# Nanobody design against a Chloroflexota deazaflavin-dependent nitroreductase

Target sequence: MWFNTITIWLLHSPLHGMFSGNTMVVSFTGRKSGKTYRVPVGYLRVGVTLLTVSFKRRTWWRNLRGGAPVTLRLQGKDVTAQAEVVEDEQGVVEGLKDFIGENPQARRIFGVRLGADGQLESESLQRAARDRVIVHTTMK

Starting nanobody, numbered sequentially along the chain: QVQLQESGGGLVQPGGSLRLSCAASGTILGKYAAGWYRQAPGKERELVASILRYGSTNYAESVEGRFTISRDNVKNTLYLQMNSLKPEDTAMYYCRDKTTGSWGQGTQVTVSS

The predicted pose of the binder on its target:
């Protein structure tokens, strides 16, 4: 809890370069509360679209279902963007592959095993996808 | 840079249908994602529909069930099938490559009797 507050503060400070790697802060308005929420998340950048993996059991991404405007604190700058959520299993499978391809350590984080041929094992990949969503944020 | 050219807009009566096309050149359209947006006079541009490279789609609530986004990777073309059109669908419609950030110039859709 307080750790997230300090992380958000550092990302908005002159020292942002120390923490801006693959982490950003997503700011959005809660649909029921009307309050602003700030969530630090990892991302994979694909041009003007950033992908974030989240467990389905987390609640923050549900505010973005159906599309929502967000502000990103990204590499020391505030950027306006549109968020969308990918919930279908195949779309999530492909997003997980992209993360693992960019960062092989993510395989273990997602619980995805290697098969005997050295490729990602299909069953563990599909199981990982069923528990997760991918949030897309596309810069305006 | 990808270059995008929309077509298929026009004047149609309420309840009618139109099919918008977005032809891309220079590179593969929306390697990760592509979408249709619209802008009515005096309003901000809004997302209408998006499609990801593996076929996942999202729709604005106002168009779900009436509009269908699709793509033809052989023709490098994005489509928007618009059925049961209403006057509130009147807007300039834009194609966007959500990977490169490129926009088309837009095609006007007018729903009026």

All structures and binding effects here are computed predictions, and experiments might show something different.

## Round 1: K98S

On this prediction, K98S would make binding weaker. In CDR3, the binder's K98 forms a salt bridge with target E84, rests against T138 and hydrogen-bonds through its backbone to T49, all strand residues. Serine has neither the charge nor the reach of lysine, which probably explains why the variant cannot be placed reliably. The starting design remains the template.

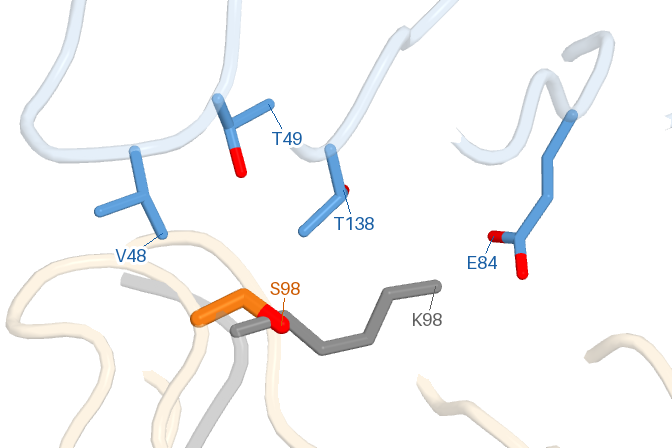
K98S near target T49, E84 and T138, with the old side chain in gray, the new one in orange and target residues in blue. Here and below, any dashes link polar atoms that lie close in one sampled model; the text goes by what most predictions agree on, which may be fewer bonds.

## Round 2: Y32D+G101N

The binder is altered by Y32D+G101N, and its predicted grip loosens greatly. Its CDR1 residue Y32 lies against target V46, L51 and D98 and hydrogen-bonds to D98, while its G101, in CDR3, only grazes V48. The variant has no dependable pose. Aspartate seems a poor match for two hydrophobic side chains and another acid, though neither swap is tested alone. Both are dropped.

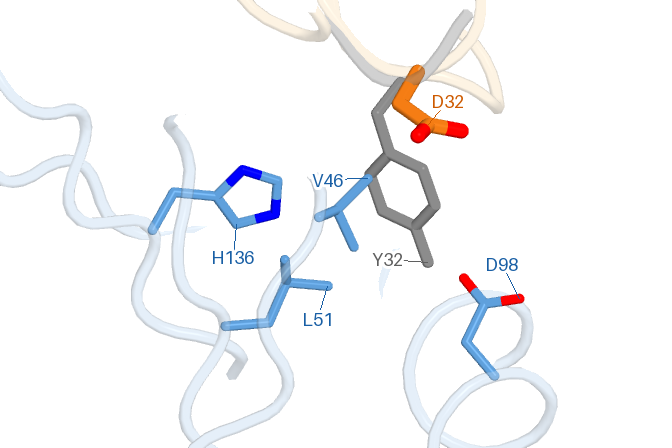
Y32D laid onto the earlier pose, beside target V46, L51, D98 and H136.

## Round 3: R96Q

The modelled interaction of the R96Q variant loses strength against the template. The binder's R96, in CDR3, hydrogen-bonds to the backbone of target M139, near the end of the chain. Glutamine can also donate hydrogen bonds, but it is shorter and neutral and may not reach. The way this variant binds is left uncertain, and arginine stays.

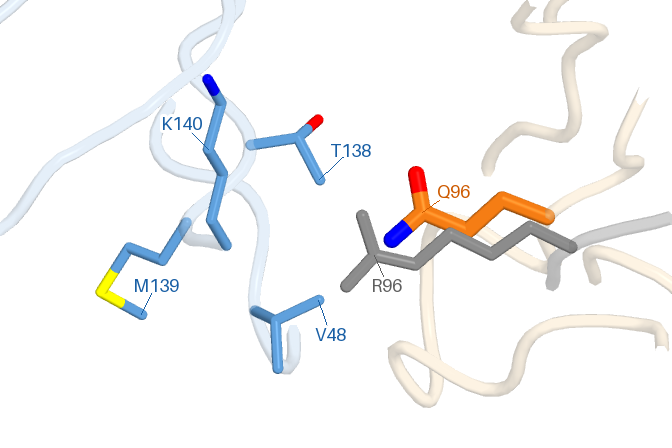
R96Q near target T138, M139 and K140.

## Round 4: L52F+T99S

The binder with L52F+T99S is expected to bind more avidly than the template. In CDR2, its L52 touches target V86 and H136; phenylalanine keeps both contacts and adds E84. In CDR3, S99 makes the same backbone-to-backbone hydrogen bond with target V48 as T99 does. The binder's Y54 loses a hydrogen bond to target E94.

A broader ring covering more of the strand surface is a plausible source of the gain, but the two swaps are not separated. Both enter the template.

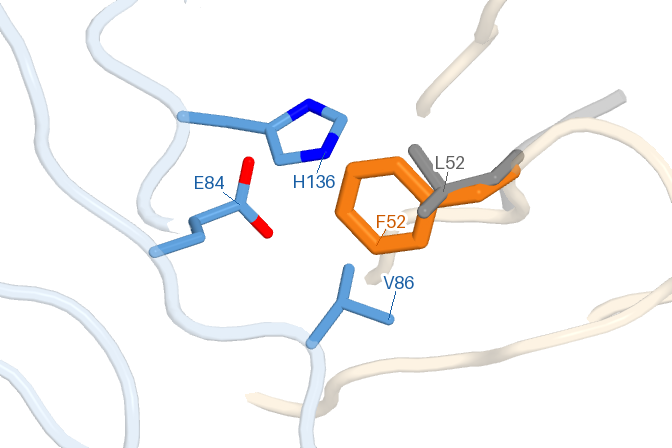
L52F against target E84, V86 and H136.

## Round 5: K98L

K98L is predicted to make binding much weaker. Leucine offers a nonpolar surface that might suit target T138, but it cannot replace the binder's salt bridge to E84, and no trustworthy complex emerges. Taken with the serine result, this suggests that the positive charge at the end of a long side chain is what matters. The template keeps K98.

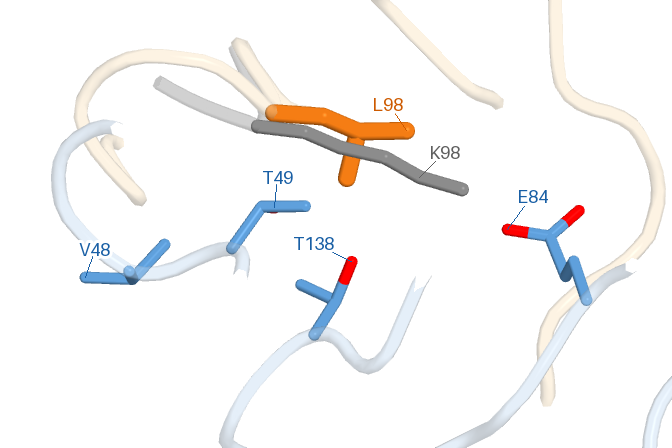
K98L laid onto the earlier pose, near target T49, E84 and T138.

## Round 6: R96Q

R96Q is applied to the template carrying F52 and S99, and the computed grip loosens. This time a pose is available: the binder's Q96 only brushes target T138, and the hydrogen bond to the M139 backbone is gone. A new contact between framework L47 and target Q82 evidently does not compensate. The result fits the idea that glutamine falls short here, and the swap is discarded.

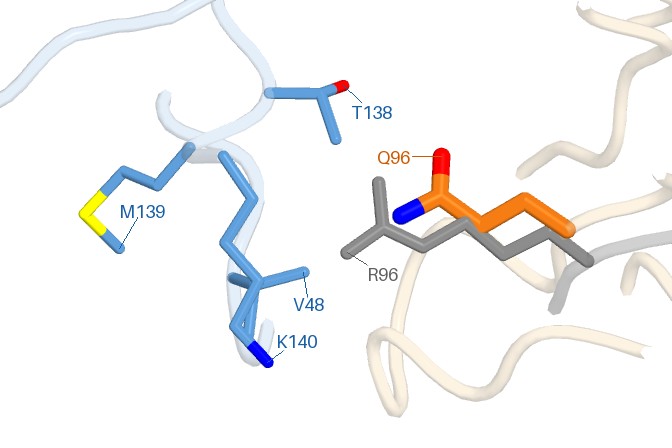
R96Q in the F52 and S99 background, near target T138 and M139.

## Round 7: N58Y

The predicted interaction of the N58Y variant loses a great deal of strength. In the template, the CDR2 residue N58 hydrogen-bonds to target E84 and to the backbone of V85. A compact amide suits such close polar pairing, whereas tyrosine carries its hydroxyl much farther out on a bulky ring. Crowding is a possible cause, though there is no reliable pose to confirm it. N58 is retained.

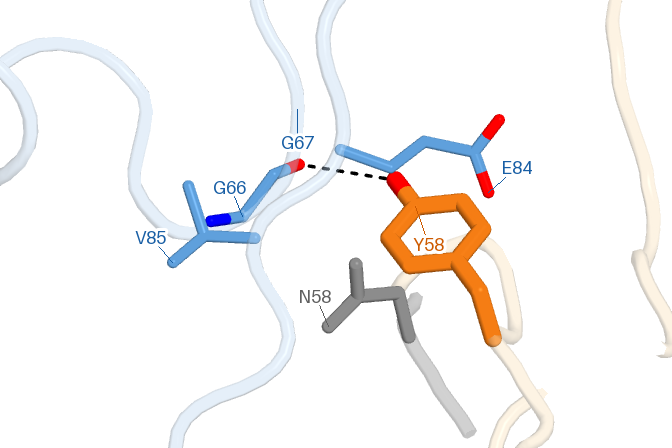
N58Y near target G66, G67, E84 and V85.

## Round 8: K98D+S99N

With K98D+S99N, the binder is expected to bind far less avidly than the template. An acid now replaces the lysine that pairs with target E84, so attraction could turn into repulsion. The neighboring swap changes the residue whose backbone bonds to target V48. No clear binding mode results. Charge reversal is the likelier cause given the other swaps at binder position 98, but N99 may contribute, and neither is kept.

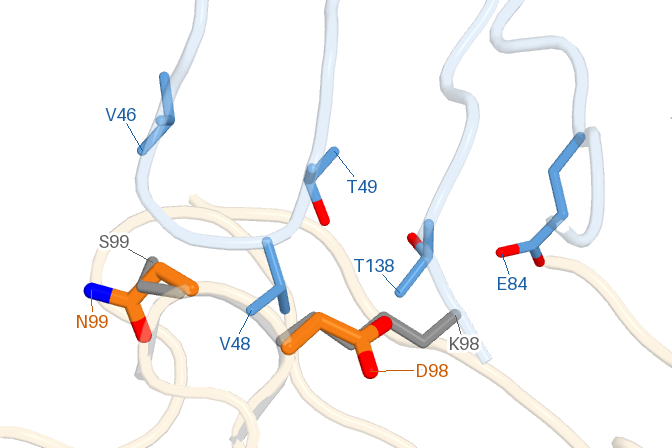
K98D+S99N laid onto the earlier pose, near target V48, T49, E84 and T138.

## Round 9: Y32F

On this prediction, Y32F would make binding much stronger. In the current template, the binder's Y32 touches only target V46 and no longer has the starting design's hydrogen bond to D98. F32 contacts V46, T49, L51 and H136 together. Removing the hydroxyl appears to let the ring settle into this largely nonpolar strand patch without burying an unpaired polar group. F32 joins the template.

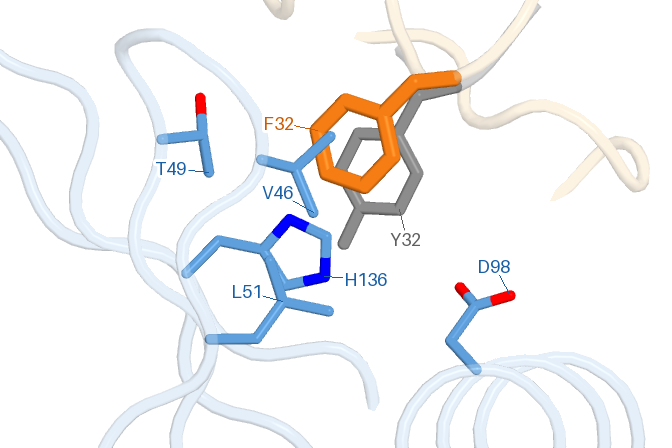
Y32F beside target V46, T49, L51 and H136.

## Round 10: S50M

The binder is altered by S50M, which loosens its modelled hold. Its S50, in CDR2, hydrogen-bonds to target E84; methionine makes only glancing contact with E84 and H136, and the pose shifts. The binder's Y37 now touches and hydrogen-bonds to E84, and its F52 reaches target G91. However, F52 leaves E84 and H136, and the binder's S56 loses its hydrogen bond to target D88.

The larger side chain seems to displace an arrangement that a small hydroxyl supports. The template keeps serine.

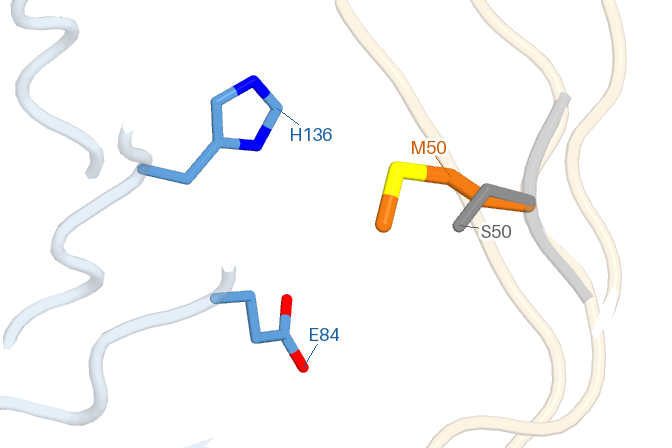
S50M near target E84 and H136, with the old binder laid onto the new pose.

## Round 11: F52W

The F52W variant's computed interaction loses strength against the template. Tryptophan touches the same target residues as phenylalanine, E84, V86 and H136, so the extra bulk brings no new partner. The binder's N58 also loses its hydrogen bond to the target V85 backbone. The larger ring may disturb the fit of CDR2, although the contacts show little to explain the loss. F52 stays.

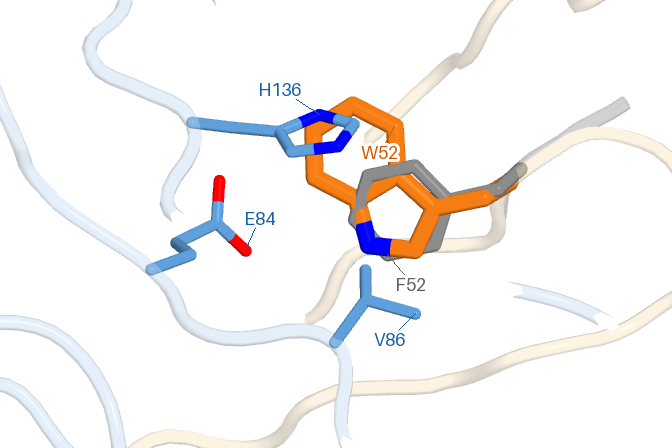
F52W against target E84, V86 and H136.

## Round 12: S99P

The binder with S99P is predicted to bind far less avidly than the template. Yet P99 preserves the backbone hydrogen bond with target V48, and the binder's L47 gains a contact with target Q82, so the contacts do not account for the drop. Proline restricts the backbone and removes its NH group, which could strain CDR3 next to K98. The swap is set aside.

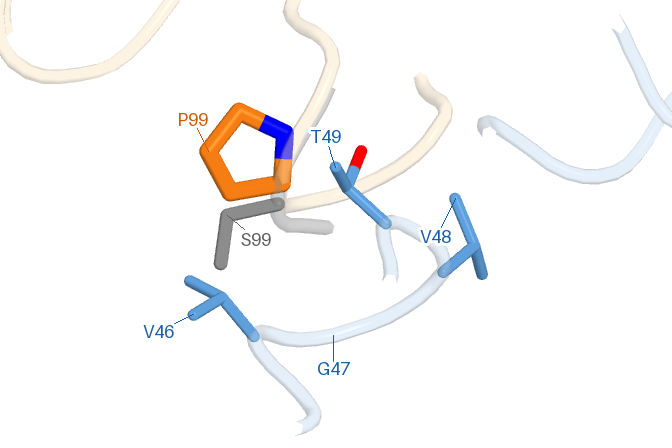
S99P beside target V46, G47, V48 and T49.

## Round 13: F32M

F32M would, by this prediction, weaken binding. The binder's M32 retains only target V46, giving up T49, L51 and H136, and its N58 loses the bond to the target V85 backbone. Methionine is hydrophobic but narrow and flexible. Together with tyrosine's poorer showing, this suggests that the patch prefers a flat ring with no polar tip. The template keeps F32.

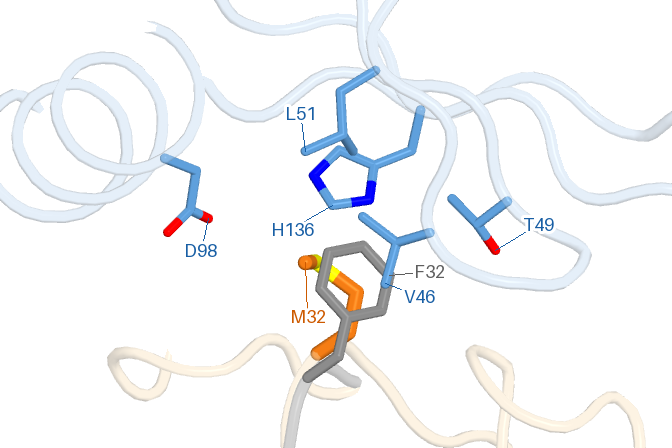
F32M near target V46, T49, L51 and H136.

## Round 14: Y54R

The binder is altered by Y54R, and its predicted grip tightens. In CDR2, Y54 merely rests against target E94. Arginine lies along Q90, G91 and E94 of the target helix and forms a salt bridge with E94, while the binder's neighboring R53 also gains contact with E94. A long, positive side chain seems well matched to this acidic surface.

The binder's N58 loses its bond to the target V85 backbone here too, so that bond appears dispensable. R54 is carried into the template.

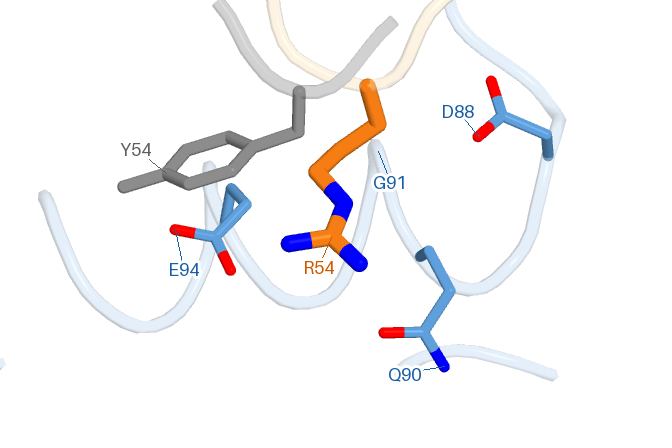
Y54R beside target D88, Q90, G91 and E94.

## Round 15: F52H

The modelled interaction of the F52H variant is much weaker than the template's. Histidine keeps a ring at the binder position facing target E84, V86 and H136, but a smaller, more polar one, and the variant finds no convincing placement. Ring shape alone is apparently insufficient; hydrophobic cover for V86 probably matters as well. Phenylalanine is retained.

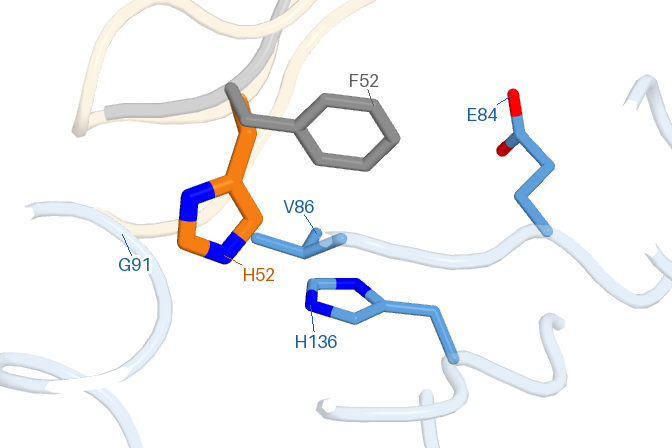
F52H laid onto the earlier pose, near target E84, V86 and H136.

## Round 16: F52L+R53S

Carrying F52L+R53S, the binder is expected to bind far less avidly than the template. One swap returns position 52 to the leucine that covered less of the target strands in the starting design. The other removes a CDR2 arginine that touches target E94 and forms a salt bridge with D98. The pose becomes uncertain, and the loss cannot be divided between the swaps. Neither is adopted.

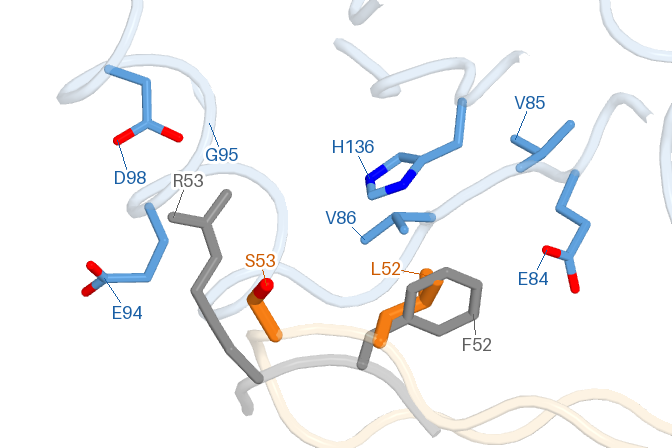
F52L+R53S laid onto the earlier pose, near target E84, V86, E94, D98 and H136.

## Round 17: R96K

On this prediction, R96K would make binding much weaker. Lysine keeps both the positive charge and the hydrogen bond to the target M139 backbone, so the local contacts do not explain the result. Elsewhere, the binder's R54 loses target Q90 and G91 and comes close to the like-charged target K97. Arginine's broad guanidinium group at position 96 may help set the binder's orientation in a way that neither lysine nor glutamine can. R96 stays.

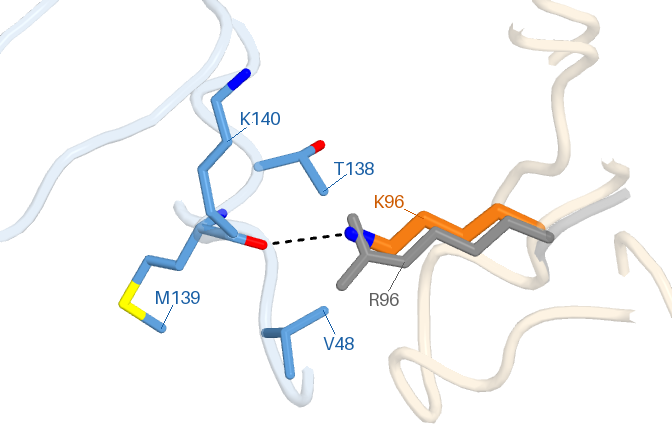
R96K near target T138, M139 and K140.

## Round 18: R54E

The binder is altered by R54E, and its computed grip loosens sharply. Glutamate cannot keep the salt bridge with target E94 and instead brings a negative charge to an acidic surface. No credible pose is found. The order at this binder position, arginine above neutral tyrosine and glutamate far below arginine, fits a preference for positive charge. The template keeps R54.

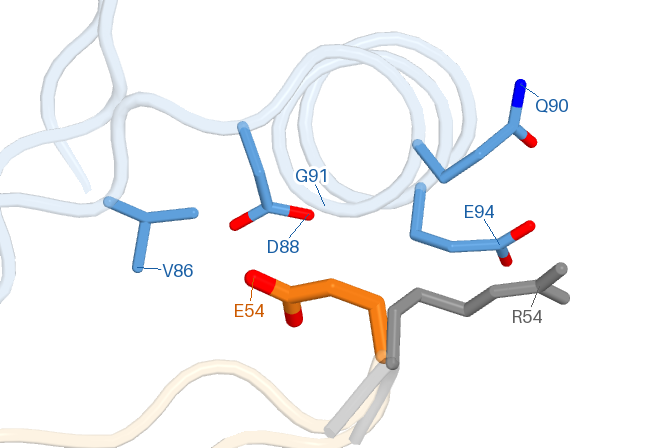
R54E laid onto the earlier pose, near target D88, Q90, G91 and E94.

## What the predictions favor

The best design carries Y32F+L52F+Y54R+T99S. It is predicted to bind much more strongly than the starting nanobody, with a confidently modelled interface.

Final sequence: QVQLQESGGGLVQPGGSLRLSCAASGTILGKFAAGWYRQAPGKERELVASIFRRGSTNYAESVEGRFTISRDNVKNTLYLQMNSLKPEDTAMYYCRDKSTGSWGQGTQVTVSS

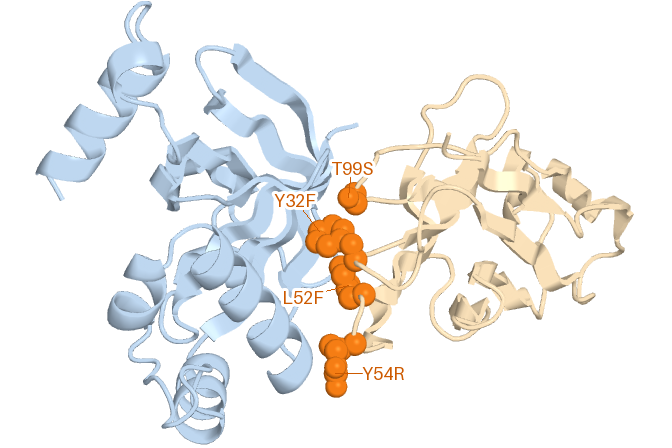
The final complex, with the target in pale blue, the binder in pale orange and the side chains that differ from the start as orange spheres.

On the target's strands, the predictions favor two phenylalanines: binder F32 over V46, T49, L51 and H136, and binder F52 over E84, V86 and H136. Y32F is the one large gain traceable to a single swap. Tyrosine and methionine do less well at position 32, as do tryptophan and histidine at 52.

The target's acids call for positive or compact polar partners. E84 is central, taking a salt bridge from binder K98, hydrogen bonds from S50 and N58, and contact from framework L47. On the helix, target E94 pairs with binder R54 and target D98 with R53, although R53 is never changed alone. The binder's S56 bonds to target D88 in a nearby loop and is untested.

CDR3 also holds the target's backbone, with binder R96 bonding to M139, K98 to T49 and S99 to V48. Position 96 favors arginine specifically, while the separate value of serine over threonine at 99 is unknown.

The predictions argue against acids facing this target's acidic residues, neutral replacements for binder K98, bulk at positions 50 and 58, and proline at 99. They also caution against trusting a swap just because it preserves a contact: K96 and P99 both keep their hydrogen bonds, yet both are predicted to bind far more weakly.